The target is a bacterial DUF2442 domain-containing protein, of which the sequence used here may be a single domain. The site spans several helices, neighbouring strands and loops, and the N-terminus.

Target sequence: MFHEIYTVSDFEVVAPYTLRIRFNDDSVKRIDFWPMLRGELYGPLRDLDFFNQVRLDADAGTLVWPNEADFDPATLHDWDSVGEAMIAMANSWPEPHRHNDASTTQTDLHEQNAIY

Starting nanobody (VHH): DVQLVESGGGLVQPGGSLRLSCAASGFDFESFRAGWFRQAPGKEREFIGAISWFSDEAYYADSEQGRFTISRDNSKNTLYLQMNSLRPEDTAVYYCAKSRNVFTSFILPRSYLYWGQGTLVTVSS

Predicted complex (target, then binder):
Amino acid sequence: MFHEIYTVSDFEVVAPYTLRIRFNDDSVKRIDFWPMLRGELYGPLRDLDFFNQVRLDADAGTLVWPNEADFDPATLHDWDSVGEAMIAMANSWPEPHRHNDASTTQTDLHEQNAIY
Amino acid sequence: DVQLVESGGGLVQPGGSLRLSCAASGFDFESFRAGWFRQAPGKEREFIGAISWFSDEAYYADSEQGRFTISRDNSKNTLYLQMNSLRPEDTAVYYCAKSRNVFTSFILPRSYLYWGQGTLVTVSS
């Protein structure tokens, strides 16, 4: 392994879209992934059954989903300091590709009014 | 369309230097993580380094610290790899690549969606 400051050593699903993650330095982080599940790569993870197919990829030292989505383990380790910037960036991504009547669908009230 | 074209490879003697370039079109390096990889015969692609979109700082594989420098010129939309103190074991095809997403792991080839054709570097006397 040519560079390894942090690797994920273990994880546990502790709530919907929320993982408790252990790193090689024995630190533990609890991360709610929901706010960053945006865009083409991470948007599919909003399906909870798909999200729960997460596995530890020992070669990458991080968590991987069936569509090959993963996260930089250093980013997961430092989530408390970088997470807000990541969420802000994810909010700028286009929605997963929906080509049918995109203007009407993009203004769908339930997505804009759901939690916020 | 996204395209990446590497150039600057060639034959160089041990201890020499080369500067590789990667010209990009269809996207801006300001907005995406870009990385350099190499592949020696019979080996898998090996991560060299990547440039951060957050701080415009480069991250390097431990084995390459101090010899290689990644930079970019946003006005020319070009990524550079300056290689110094070259050794025969640096002989490989060198690739630049554009990330799938800036949040992914970035040390494995699967993290990159677009790749250049590669440029051959041969370090031999």
């Amino acid at each position: 392994m040519f560079h390894e400051i942090y690797t994920v050593s273990d994880f546990e699903v502790v709530a919907p879209y929320t993982l408790r993650i252990r790193f090689n330095d024995d630190s533990v982080k609890r991360i709610d992934f929901w706010p960053m599940l945006r865009g083409e790569l991470y948007g599919p993870l909003r399906d909870l059954d798909f999200f729960n197919q997460v596995r530890l990829d020992a070669d990458a030292g991080t968590l991987v989903w069936p569509n090959e989505a993963d996260f930089d383990p250093a980013t997961l380790h430092d989530w408390d300091s970088v997470g807000e910037a990541m969420i802000a960036m994810a909010n700028s991504w286009p929605e997963p590709h929906r080509h049918n009547d995109a203007s009407t669908t993009q203004t769908d009230l339930h997505e804009q009014n759901a939690i916020y | 369309d996204v395209q990446l074209v590497e150039s600057g490879g060639g034959l160089v003697q041990p201890g020499g230097s080369l500067r590789l370039s990667c010209a990009a079109s269809g996207f801006d390096f300001e907005s995406f993580r870009a990385g350099w990889f190499r592949q020696a015969p019979g080996k898998e692609r090996e991560f060299i380094g990547a440039i951060s979109w957050f701080s415009d700082e480069a991250y390097y594989a431990d084995s390459e610290q101090g010899r290689f420098t990644i930079s970019r010129d946003n006005s020319k939309n070009t990524l550079y790899l300056q290689m110094n103190s070259l050794r025969p074991e640096d002989t490989a095809v060198y690739y630049c690549a554009k990330s799938r997403n800036v949040f992914t792991s970035f040390i494995l080839p699967r993290s990159y969606l677009y790749w250049g054709q590669g440029t051959l570097v041969t370090v031999s006397s």

All structures and changes in binding described here are computed, and none has been measured. Residues are numbered sequentially along each chain, without an antibody numbering scheme.

The starting design engages mainly through CDR3. Its Phe103 lies against target Tyr42, Met86, Met89 and Trp93, while its Ser105 and Arg110 make polar contacts with target Asp70. Each variant is built on the current lead and compared with it.

The variant carrying N101L and V102M in CDR3 ranks worse than the starting design. Leu101 keeps the asparagine's contacts with target Tyr42 and Trp93 and adds Leu41, while Met102 rests on target Met89, which valine only grazed. Binder Tyr59 loses target His3, but the local contacts do not explain the decline.

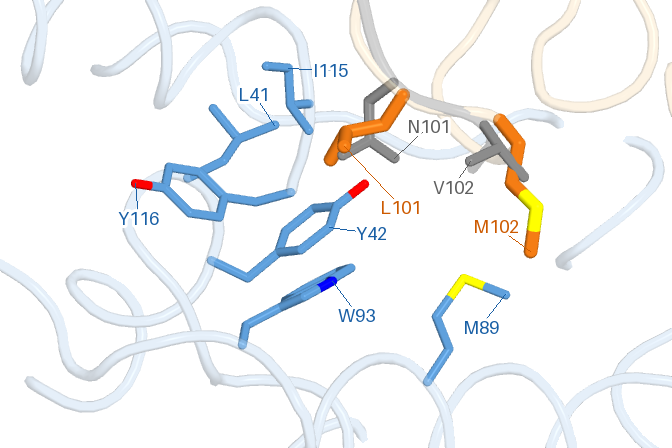
N101L and V102M near target Leu41, Tyr42, Met89 and Trp93, with old side chains gray, new ones orange and target residues blue. In every panel, a dashed line is a polar contact in that particular model; the text follows the consensus of the predictions, so the two can differ.

Together, F32Y, F54L, N101H and F103L are predicted to be beneficial, and this variant becomes the current lead. In a shifted pose, Leu103 trades target Met89 and Trp93 for Met36, Phe71 and Ala90, keeping Tyr42, Met86 and a backbone hydrogen bond with Asp72. Leucine may fit this hydrophobic pocket better than a rigid ring. In CDR1, Tyr32 newly reaches target Trp93 and Pro94. His101 adds target Ala90, and Leu54 in CDR2 makes no lasting contact. No single change can be credited.

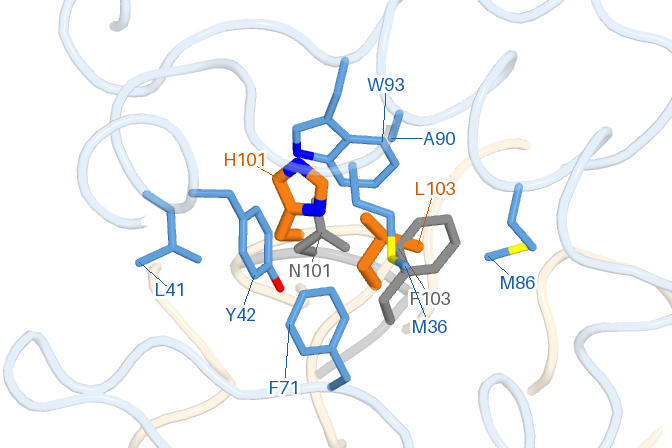
F103L and N101H among target Met36, Tyr42, Phe71, Met86 and Ala90, with the old binder laid onto the new pose.

With E30P, E57Y, Y59E and F106V, predicted affinity is about the same, and the lead is retained. In CDR2, Tyr57 gains target Val82, while Glu59 exchanges target Ile5 for Ala74 and approaches the like-charged Asp72. Val106 contacts target Asp72 as phenylalanine did, and Pro30 is peripheral. The pose shifts and loses some packing elsewhere, so gains and losses may cancel.

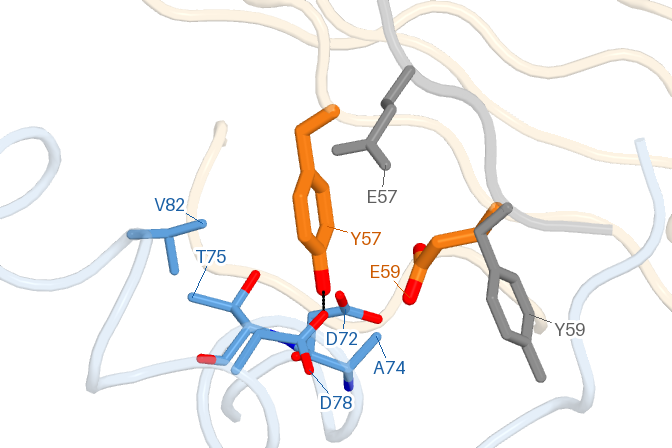
E57Y and Y59E near target Asp72, Ala74 and Val82, with the old binder laid onto the new pose.

The CDR3 changes T104R and S105H are expected to reduce affinity sharply. In the lead, the Thr104 backbone hydrogen-bonds to target Tyr42, and Ser105 bonds to target Asp70 through both backbone and side chain. The variant cannot be placed reliably, so crowding by the larger residues is only a possible explanation.

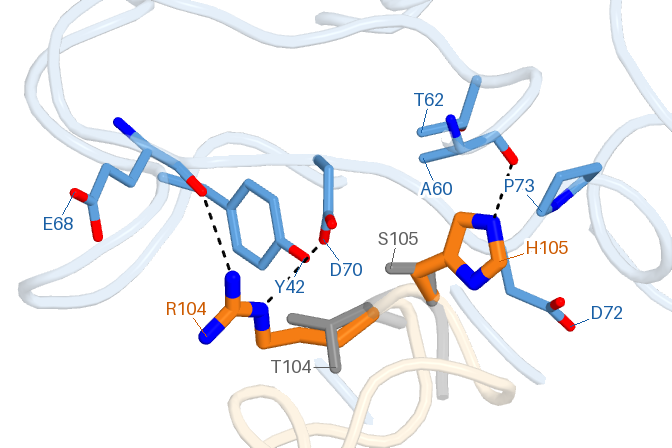
T104R and S105H with target Tyr42, Thr62, Asp70 and Asp72.

A variant with D28L, E30V, S105V and L108H is expected to be a weaker binder. Val105 keeps the backbone bond to target Asp70 and touches Thr62, but lacks the hydroxyl for serine's second bond. His108 meets target Ala60 as leucine did, and the CDR1 changes lie off the interface. The missing hydroxyl may matter, although the pose also moves and binder Tyr59 leaves target Ile5.

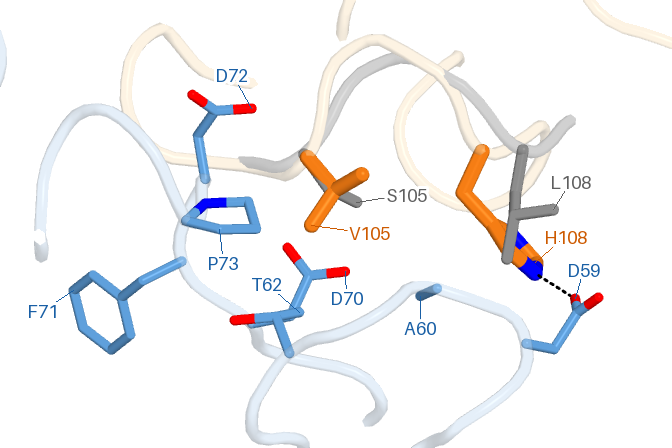
S105V and L108H near target Ala60, Thr62 and Asp70.

Predicted affinity is higher with V102P, F106I and S111N, and all three CDR3 changes are carried forward. Ile106 makes a backbone hydrogen bond to target Asp72, where phenylalanine simply rested against it. Asn111 turns a marginal contact with target Asp70 into a hydrogen bond. Pro102 retains target Met89 and Trp93 but gives up Met86 and Ala90, perhaps compensating by stiffening the loop. The new pose sacrifices the side-chain bond of binder Ser105 and the salt bridge from binder Arg110 to target Asp57.

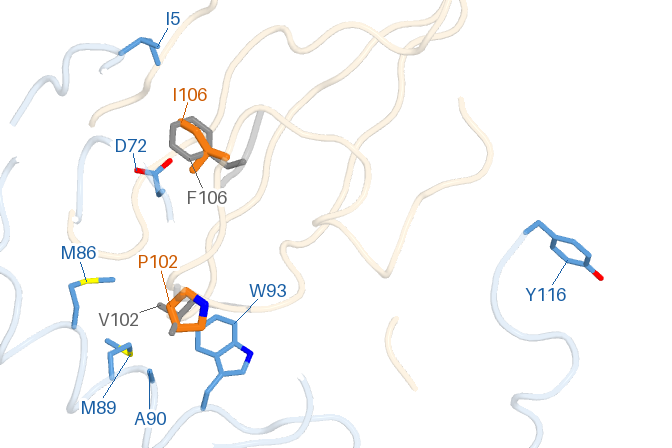
V102P and F106I with target Ile5, Asp72, Met89 and Trp93.

R33N, S55T and A58T are predicted to be neutral as a set and are not adopted. These CDR1 and CDR2 positions touch the target lightly at most, before and after, with Thr58 just reaching target His3. The pose shifts and exchanges contacts elsewhere without evident benefit.

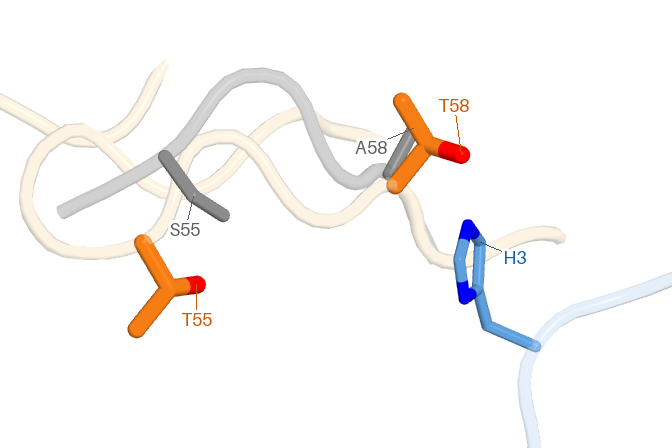
A58T and S55T with target His3, the old binder laid onto the new pose.

The Y32V, R100K and S105T variant ranks about level with the current lead, which stays. Val32 preserves contact with target Trp93, and Lys100 keeps target Leu41 while adding a backbone bond to Trp93. Thr105 retains serine's backbone bond and adds hydrogen bonds to target Thr62, Asp70 and the Phe71 backbone. A small hydroxyl residue appears to fit here, though the extra bonds bring no predicted gain.

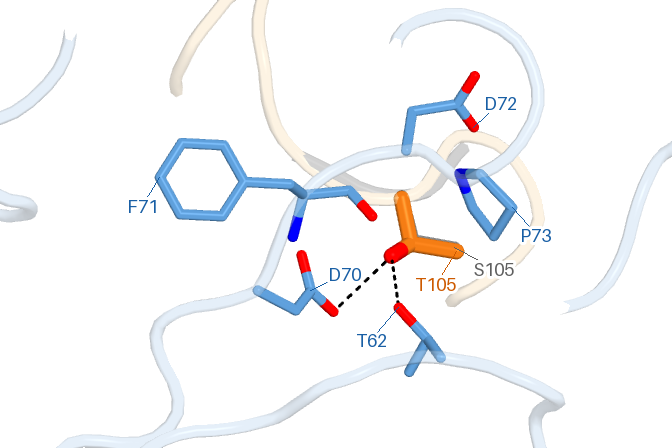
S105T among target Thr62, Asp70, Phe71 and Pro73.

Combining E57K, P102Y and R110Y is predicted to be deleterious. Arg110 lies against target Glu68 and forms a salt bridge with Asp70, whereas the uncharged tyrosine scarcely reaches either. Lys57 reverses a charge and moves from target Met1 to His3. These changes may outweigh the new hydrogen bonds from Tyr102 to the backbone of target Met86 and Ala90, or that bulky ring may itself strain the loop.

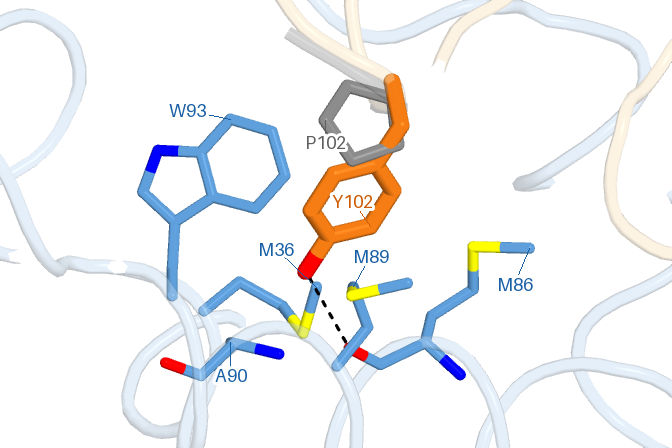
P102Y beside target Met86, Met89, Ala90 and Trp93.

With W53L and H101M, predicted affinity is lower. Trp53 in CDR2 covers target Met86 and Met89, and the smaller leucine reaches neither. Met101 keeps target Tyr42 and adds Leu41 and Trp93. Aromatic rings pair well with methionine, so losing the tryptophan is a plausible cause.

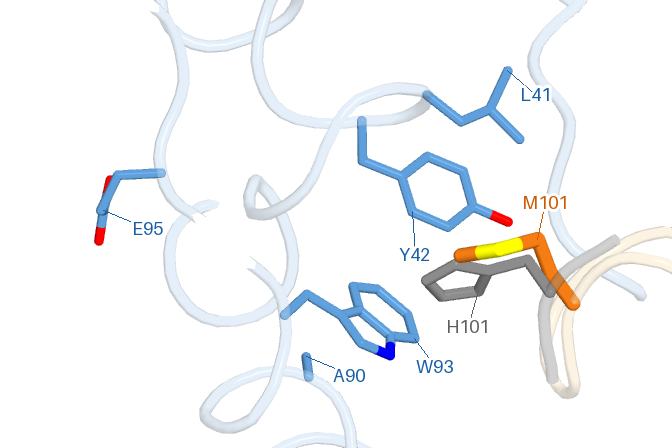
H101M near target Leu41, Tyr42 and Trp93.

The variant bearing Y32N, R100G, P102N and S105I ranks far worse. In the lead, Tyr32, Arg100 and Pro102 together cover target Leu41, Met89 and Trp93, a nonpolar surface that asparagine and glycine would cover poorly. Ile105 may also be too large beside target Asp70. These readings are tentative because the variant has no dependable modelled pose.

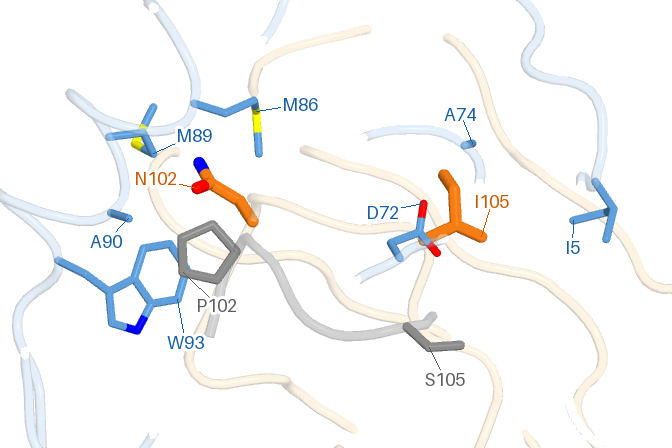
S105I and P102N with target Asp72, Met89 and Trp93, the variant laid onto the earlier design's pose.

Y59G and T104L are expected to enhance affinity, and both enter the lead. Thr104 only skims the target, whereas Leu104 settles against target Leu41 and Asp70, plausibly burying more nonpolar surface. Gly59 gives up tyrosine's contact with target His3, but may make room for binder Ile106, which now reaches target Ile5. Binder His101 replaces Arg100 against target Leu41, and binder Arg110 loses its salt bridge to target Asp70.

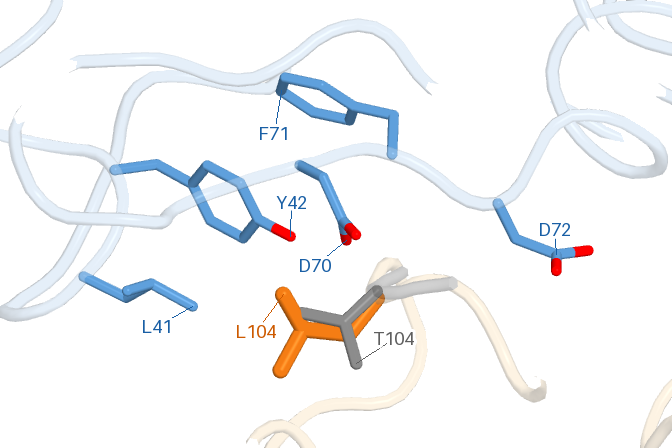
T104L beside target Leu41, Tyr42 and Asp70.

With A58T, I107T and Y114G, the design ranks better and becomes the current lead. The pose shifts, and Thr58 forms backbone-to-backbone hydrogen bonds with target Met1 and His3, where alanine hardly made contact. Neighbouring Glu57 gains target Phe2 and His3, although binder Arg33 loses a salt bridge to target Asp72. Thr107 stays on target Ile5, and binder position 114 remains off the interface. Because A58T also appeared in a neutral variant without these bonds, any benefit probably depends on its surroundings, perhaps binder Gly59 or Thr107.

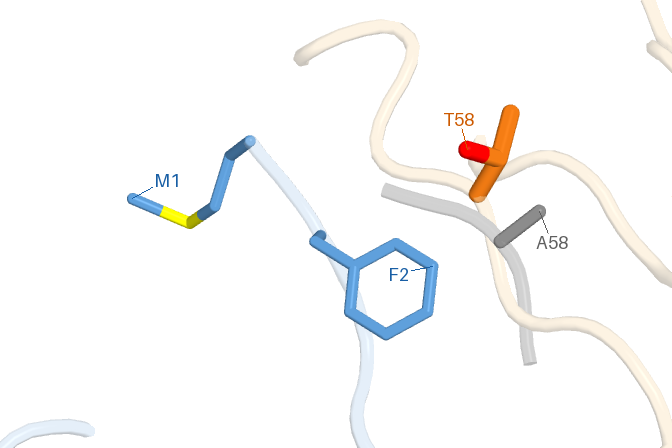
A58T beside target Met1 and Phe2.

Predicted affinity is much lower with E57M, R100I and H101L. Met57 loses target Phe2, Ile100 loses a glancing contact with target Trp93, and Leu101 keeps target Leu41 but releases Tyr42. Binder Leu103 also loses target Met36 and gains Trp93, suggesting that CDR3 sits less well in its pocket.

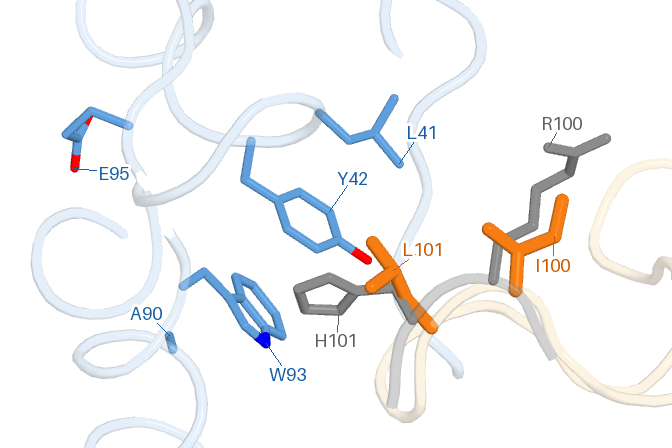
H101L and R100I near target Leu41, Tyr42 and Trp93.

L54F, D56L and I106N are expected to give a far weaker binder. Asn106 preserves the backbone bond to target Asp72 but loses isoleucine's packing against His3 and Ile5, consistent with a polar group suiting that patch poorly. Phe54 moves from target Met89 to Val82 and Met86, and Leu56 makes no lasting contact. In the altered pose, binder Glu57 also loses target Met1 and Phe2.

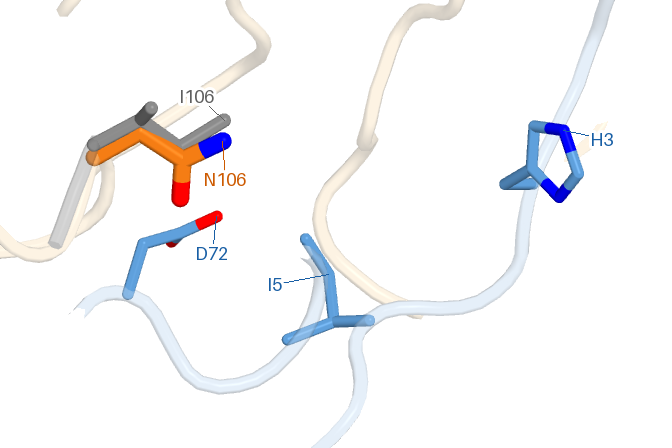
I106N with target His3, Ile5 and Asp72.

The best design overall is the lead formed by adding A58T, I107T and Y114G, and it ranks far better than the starting nanobody. It also carries F32Y, F54L, Y59G, N101H, V102P, F103L, T104L, F106I and S111N, and its interface is predicted with confidence.

Final sequence: DVQLVESGGGLVQPGGSLRLSCAASGFDFESYRAGWFRQAPGKEREFIGAISWLSDETGYADSEQGRFTISRDNSKNTLYLQMNSLRPEDTAVYYCAKSRHPLLSITLPRNYLGWGQGTLVTVSS

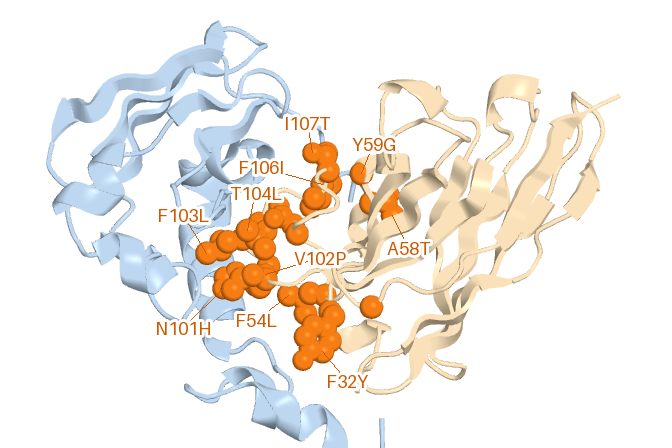
The final complex, with the target pale blue, the binder pale orange and side chains that differ from the start as orange spheres.

For this target, the predictions favor a CDR3 that combines hydrophobic packing with backbone hydrogen bonds, though each preference is inferred from changes made in groups. Leu103 occupies the pocket of target Met36, Tyr42, Phe71, Met86 and Ala90, flanked by the binder's His101, a compact Pro102 and aliphatic residues at 104 and 106. Target Asp70 is best met by a small hydroxyl residue at 105, a positive Arg110 and a hydrogen-bonding Asn111. Around this core, aromatic Tyr32 and Trp53 cover target Met89, Trp93 and Pro94, while binder Glu57 and the Thr58 backbone hold the target's N-terminus.

The predictions disfavor variants with leucine or methionine at binder position 101, arginine at 104, bulky or purely nonpolar residues at 105, or asparagine at 102 or 106, as well as those that give up Trp53 or Arg110.